Shaping a minibinder for an ArsR/SmtB transcription factor

A tyrosine marks this site, sitting in a target loop that continues through glycine, proline and methionine, with helices alongside. The target is an ArsR/SmtB family transcription factor from Microbacteriaceae, possibly a single domain of it, and the binder has 67 residues. Nothing here has been made or assayed; all structures and binding effects are predictions.

Target sequence: MERSILVDSTATPAITPEDADVARAVRVLALLAEPTRFRIILATQYGPMSVNHLADIVERSPAAVSQHLAKLRAAGLVRRESHGNQAFYSAVDEHAIAIAHAVAMQAEHHADGTSSQHHAGENPT

Starting binder: PSEDEKERLKMEAMVKKILKEIFAGAPLAKFWVRVGLAHFRQMYQDKKKVTEEDVEEFIKLVREELQ

The two are predicted to dock like this:
Amino acid sequence: MERSILVDSTATPAITPEDADVARAVRVLALLAEPTRFRIILATQYGPMSVNHLADIVERSPAAVSQHLAKLRAAGLVRRESHGNQAFYSAVDEHAIAIAHAVAMQAEHHADGTSSQHHAGENPT
Amino acid sequence: PSEDEKERLKMEAMVKKILKEIFAGAPLAKFWVRVGLAHFRQMYQDKKKVTEEDVEEFIKLVREELQ
Repeated sequence: MERSILVDSTATPAITPEDADVARAVRVLALLAEPTRFRIILATQYGPMSVNHLADIVERSPAAVSQHLAKLRAAGLVRRESHGNQAFYSAVDEHAIAIAHAVAMQAEHHADGTSSQHHAGENPT
Repeated sequence: PSEDEKERLKMEAMVKKILKEIFAGAPLAKFWVRVGLAHFRQMYQDKKKVTEEDVEEFIKLVREELQ
């Protein structure tokens, strides 16, 4: 039965991203590439946050935050819950959260100036 | 402002100071301080009296998240 060899060969190429899978990944990156939405993902990873608290955190109007939240929710990156008369949002995509964290950590290394400095052996100063 | 509200503001100021120390030198430090303070406010918004023990408990949670 040649199924194991042929299946393994076809299964290996099948674990490579498809064009549709790449398009979804790029869309997530495009959504995160906006400073307000980036901050919303970071702010909502630790639990649900109200629109008013998010507005204070990201320094935007509640209306602007709601528009960003609608885009994030439509892409499945945040979940909306109602508690009383208020809506609360939480980041639910662990991969988008991990990407936002990694980018924030990368920015720290470059903003620090010491991590963006040249290696001593490679910089002839 | 009530005595409870004055004490809440004092506790919030304490949280803000500690968060500034925790995030000192980090990228987006001002952002993280705002995030942490907002989480503190929301977490204790329904509690009538906010105490130093609540601050200590909250900061412990923050430090655990950073590990």

Each candidate applies one or more changes to the incumbent, the best design so far, and is compared with it. Changes always refer to binder residues.

Problem. What does P27Y/A38Y/Q42H do, with one change in a loop and two in helix 2?

Solution. It is expected to reduce affinity, and the starting design stays. Originally, binder P27 touches target E108, binder A38 touches target I57, and binder Q42 hydrogen bonds to the backbone of target P48 and S50. The candidate has no reliable modelled placement, and the loss cannot be assigned to any one change.

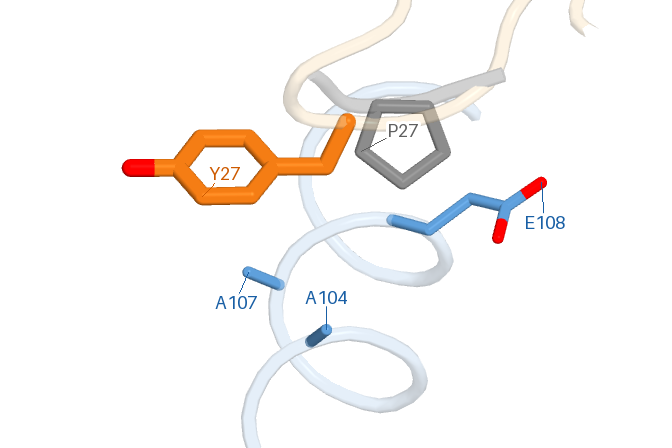
P27Y near target A104, A107 and E108, with the old side chain gray, the new one orange and target residues blue. Only one of the repeated predictions is pictured each time, with dashes for its possible hydrogen bonds; the text goes by what most predictions agree on, which may be fewer bonds.

Problem. How does P27Y fare alone?

Solution. It is expected to enhance affinity and joins the incumbent. Where proline reaches only target E108, tyrosine also lies against target A104 and M105 and hydrogen bonds to H101. A broad ring with a polar tip plausibly suits this partly hydrophobic helix face. A close approach between the positive charges of binder R34 and target R39 also disappears.

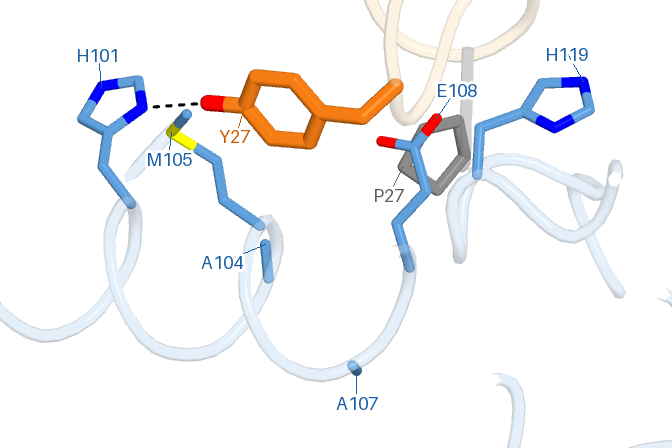
P27Y beside target H101, A104, M105 and E108.

Problem. What follows from F31Y, in helix 2?

Solution. It scores far below the incumbent and is dropped. Binder F31 nestles among target R39, L42, A43 and I57, while the tyrosine version cannot be placed with confidence. The only addition is a hydroxyl, which may lack room or a hydrogen bonding partner in this largely nonpolar patch.

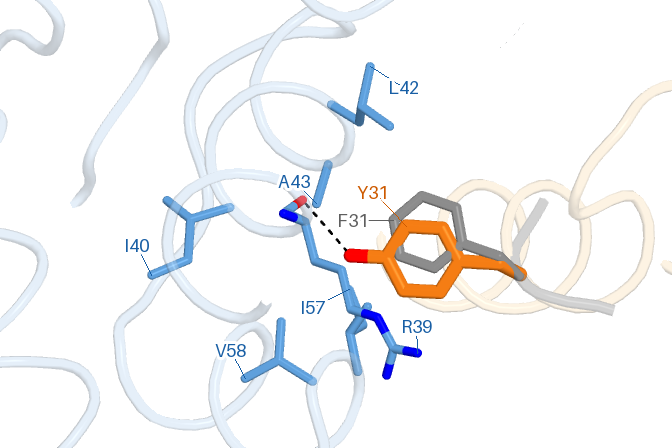
F31Y among target R39, L42, A43 and I57.

Problem. How does Q42L, further along helix 2, compare?

Solution. It is expected to hurt, so glutamine stays. Leucine still touches target H53 and F88, but gives up target M49 and the hydrogen bonds to the backbone of P48 and S50. The binder shifts, and its Y27 loses target H101 and M105 while picking up A107. The glutamine amide probably helps fix the binder's position in a way a hydrocarbon cannot.

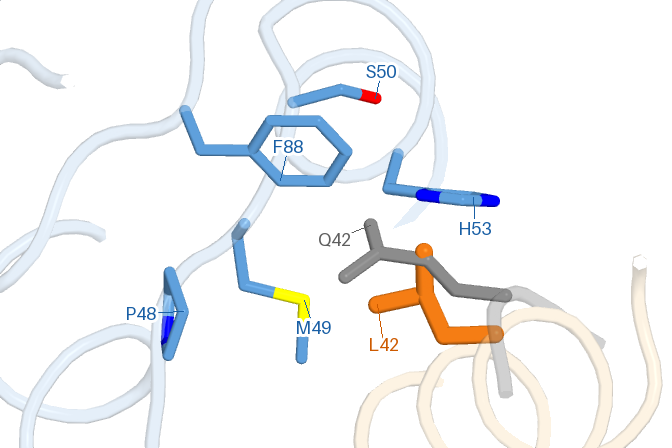
Q42L with target P48, M49, S50, H53 and F88.

Problem. What about L28F/F31W/E65D, spanning a loop, helix 2 and helix 3?

Solution. A large reduction in affinity is expected, and none is kept. In the incumbent, binder L28 grazes target L42 and A104, binder F31 fills its patch, and binder E65 rests on target Y46. The candidate's position is uncertain. Two larger rings could crowd the area around target L42, but the changes are not separated.

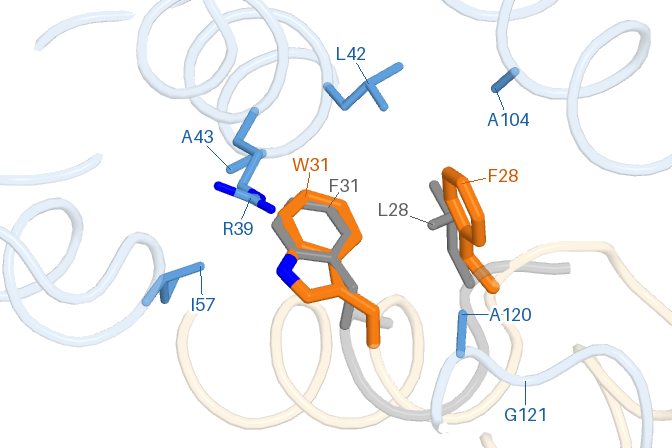
F31W and L28F near target R39, L42, A43, I57 and A104.

Problem. What is the effect of the loop change L28E?

Solution. It scores below the incumbent and is set aside. Glutamate trades leucine's light contacts for a salt bridge with target R39. However, the binder moves: its Y27 loses target H101 and M105, and its W32 also leaves H101. The new charge pair apparently does not repay the disturbance to its neighbors.

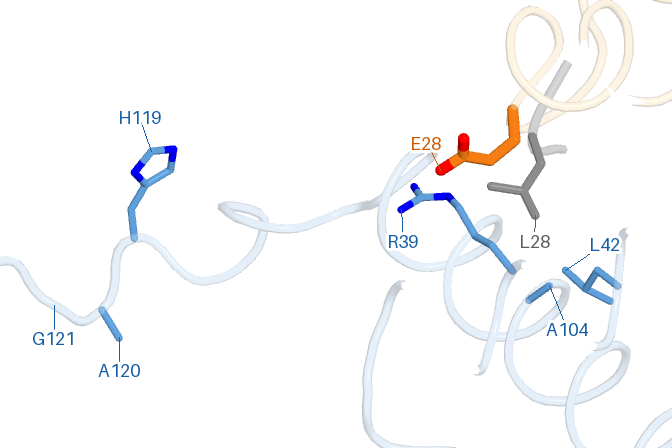
L28E near target R39, L42 and A104.

Problem. How does K30I/R34N/E65V, in helices 2 and 3, turn out?

Solution. It is expected to hurt badly, and the incumbent stands. Binder K30 has no stable target contact, binder R34 hydrogen bonds to the backbone of target I57, and binder E65 meets target Y46. No dependable complex emerges for the candidate. Asparagine may be too short to replace arginine, and β-branched isoleucine and valine may weaken the helices, but neither idea is tested alone.

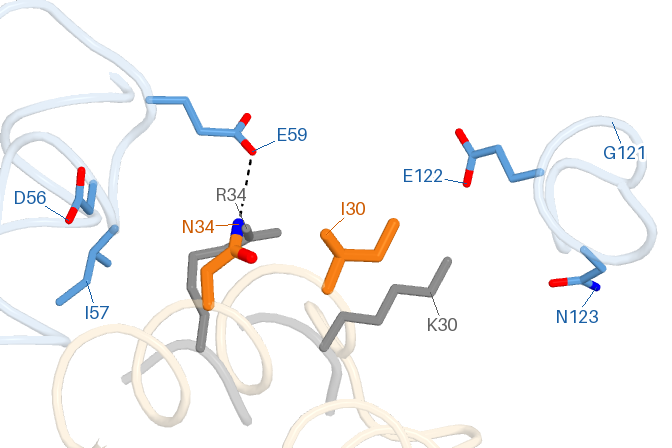
R34N and K30I near target D56, I57 and E59.

Problem. What happens with G25V/L28F/R34Q, two loop changes and one in helix 2?

Solution. This candidate scores far below the incumbent and is discarded, with its binding geometry unresolved. Binder G25 makes no lasting target contact, although glycine can allow loop shapes that valine resists. Enlarging binder L28 beside target L42, or losing the bond from binder R34 to target I57, could equally be responsible.

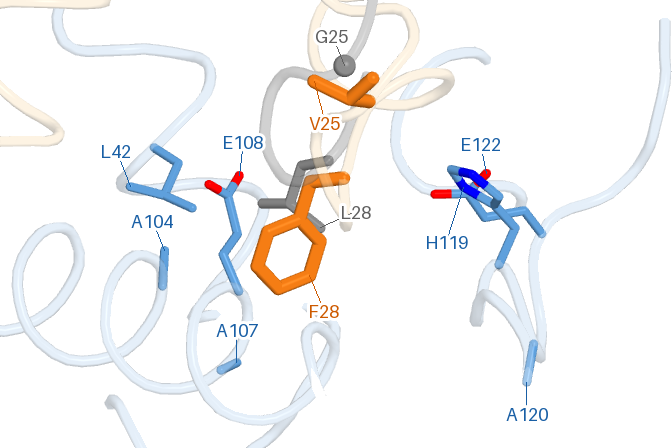
L28F and G25V near target L42, A104, A107 and E108.

Problem. What does H39R do in helix 2?

Solution. It is expected to enhance affinity greatly and is carried forward alongside P27Y. Both histidine and arginine lie against target Y46 and M49, so the contacts do not explain the size of the gain. Arginine's long, flexible chain and flat charged end may simply fit this loop more closely.

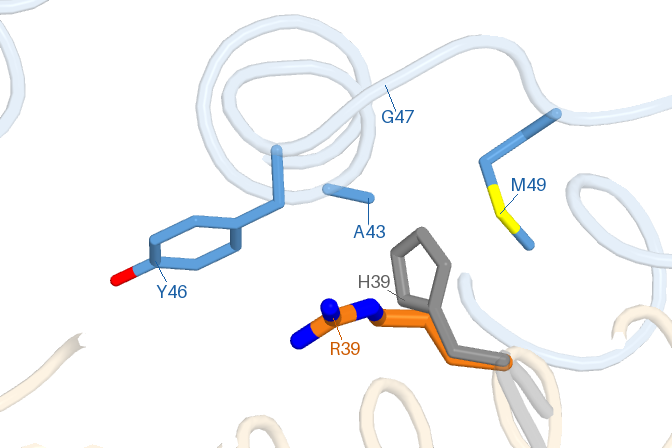
H39R beside target A43, Y46, G47 and M49.

Problem. How does A38Y, also in helix 2, fare alone?

Solution. It is expected to reduce affinity sharply, so alanine remains. Tyrosine keeps the contact with target I57, adds H53 and hydrogen bonds to D56. Yet the binder is displaced: its R39 and Q42 both lose target M49, and Q42 loses its bond to the backbone of target S50. The ring seems to gain its own contacts by prying the helix away from the target loop.

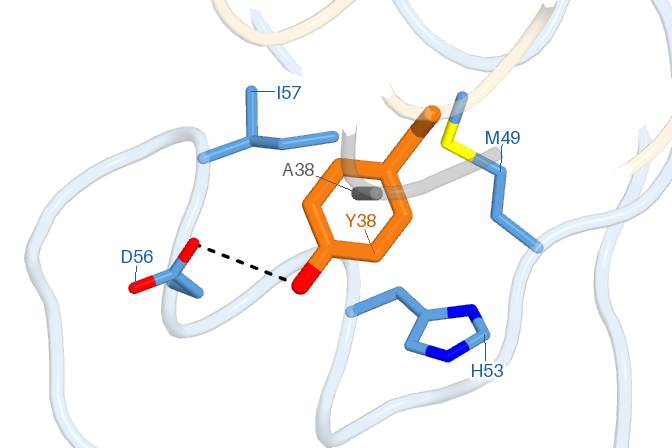
A38Y with target M49, H53, D56 and I57.

Problem. What comes of F31W/A38L/R39Q, all in helix 2?

Solution. It scores far below the incumbent and is not retained. Binder F31 and A38, which both touch target I57, become bulkier, while binder R39, next to target Y46 and M49, becomes shorter and neutral. The prediction offers no trustworthy arrangement, leaving each change's share unknown.

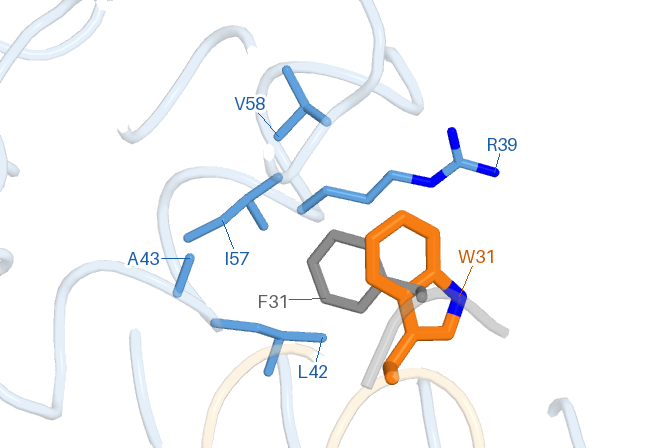
F31W among target R39, L42, A43, I57 and V58.

Problem. What is the effect of R39A in the binder?

Solution. It is expected to hurt severely, and arginine stays. With only a methyl group in place of the chain that lies along target Y46 and M49, the binder has no well-defined placement. Alanine favors helices, so lost contact is a likelier cause than a damaged fold.

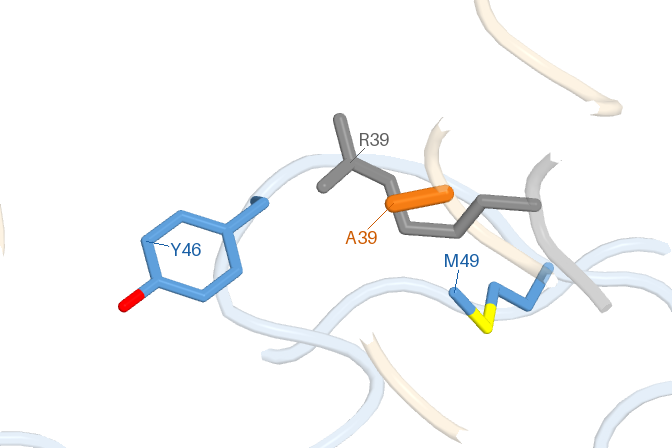
R39A near target Y46 and M49.

Problem. How does A24K/M43K/E65M compare, changing a loop, helix 2 and helix 3?

Solution. It is expected to help, and all three changes enter the incumbent. Binder positions 24 and 43 have no consistent target contact before or after. Binder M65 rests on target Y46 as glutamate did, and its nonpolar chain may suit the ring better. Binder R39 now touches target G47 and hydrogen bonds to the backbone of A43 and G47, while binder Q42 loses a bond to target H53. The credit belongs to the set as a whole.

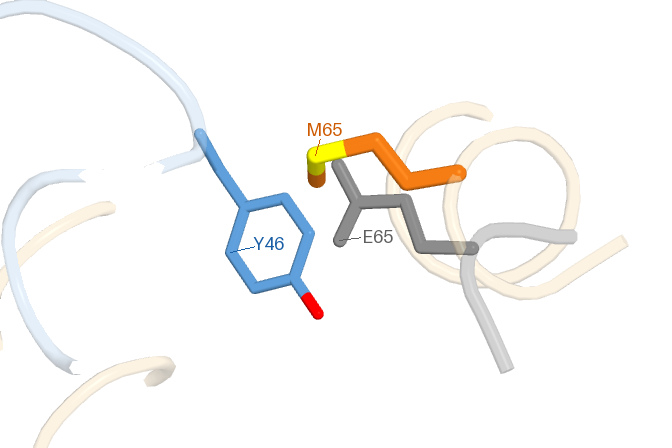
E65M beside target Y46.

Problem. What does F31W/R34N/R39M do to binding by helix 2?

Solution. Affinity is expected to fall steeply, and the incumbent is unchanged. The candidate enlarges binder F31, shortens binder R34 where it bonds to target I57, and removes the group through which binder R39 bonds to the target backbone. Its placement is too uncertain to show which matters most.

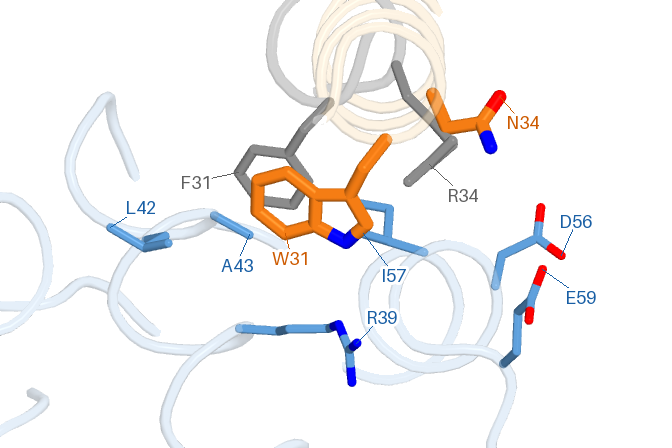
F31W and R34N near target R39, L42, A43, D56, I57 and E59.

Problem. How does R39Y fare in the binder?

Solution. It scores below the incumbent and is left behind. Tyrosine preserves the hydrogen bonds to the backbone of target A43 and G47 and still touches G47 and M49, but loses Y46. Those bonds alone evidently do not match arginine, whose charge or fit against the target ring may also count.

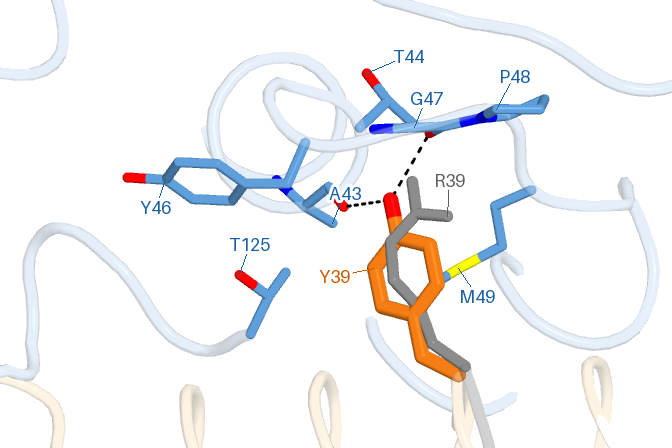
R39Y with target A43, Y46, G47 and M49.

Problem. And how does R39Q fare alone?

Solution. It is expected to reduce affinity, so arginine is retained. Glutamine keeps only the contact with target M49, losing Y46, G47 and the backbone hydrogen bonds. Though polar, it is probably too short to span the same stretch of loop.

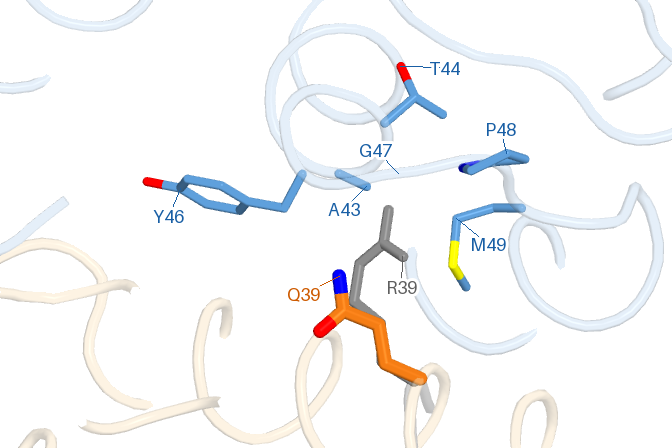
R39Q with target A43, Y46, G47 and M49.

The best design overall is A24K/P27Y/H39R/M43K/E65M. It scores far above the starting binder, and its interface is predicted with confidence.

Final binder: PSEDEKERLKMEAMVKKILKEIFKGAYLAKFWVRVGLARFRQKYQDKKKVTEEDVEEFIKLVREMLQ

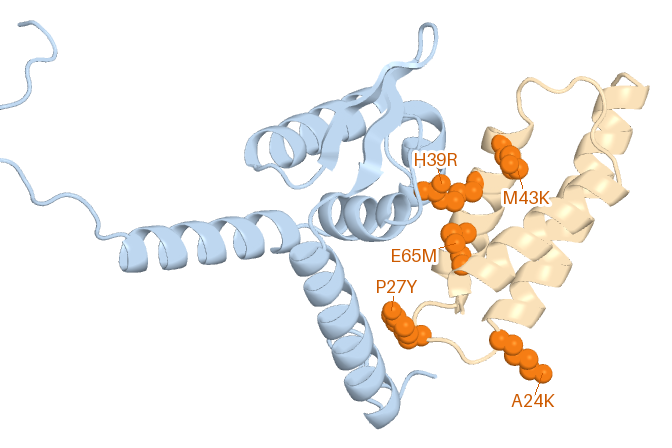
The final complex, with the target pale blue, the binder pale orange and side chains that differ from the start as orange spheres.

The predictions favor an interface carried by binder helix 2 and the loop before it. They favor tyrosine at binder 27, covering target A104, M105 and E108 and bonding to H101, and phenylalanine at binder 31, against target R39, L42, A43 and I57. Binder W32 and V35 add neighboring hydrophobic contacts but are never varied. Binder R34 bonds to the backbone of target I57, though it is only ever replaced in combinations.

At the target's tyrosine loop, the predictions favor side chains that both lie along the surface and hydrogen bond to the backbone: arginine at binder 39, for target A43, Y46, G47 and M49, and glutamine at binder 42, for target P48 and S50. Methionine at binder 65 fits beside target Y46, with a benefit seen only together with the two new lysines.

They disfavor a hydroxyl on the ring at binder 31, glutamate for leucine at 28, a bulky ring for the small alanine at 38, leucine at 42, and histidine, alanine, tyrosine or glutamine at 39. On this target, a new salt bridge or hydrogen bond is not expected to help when it pulls the binder off the contacts it already has.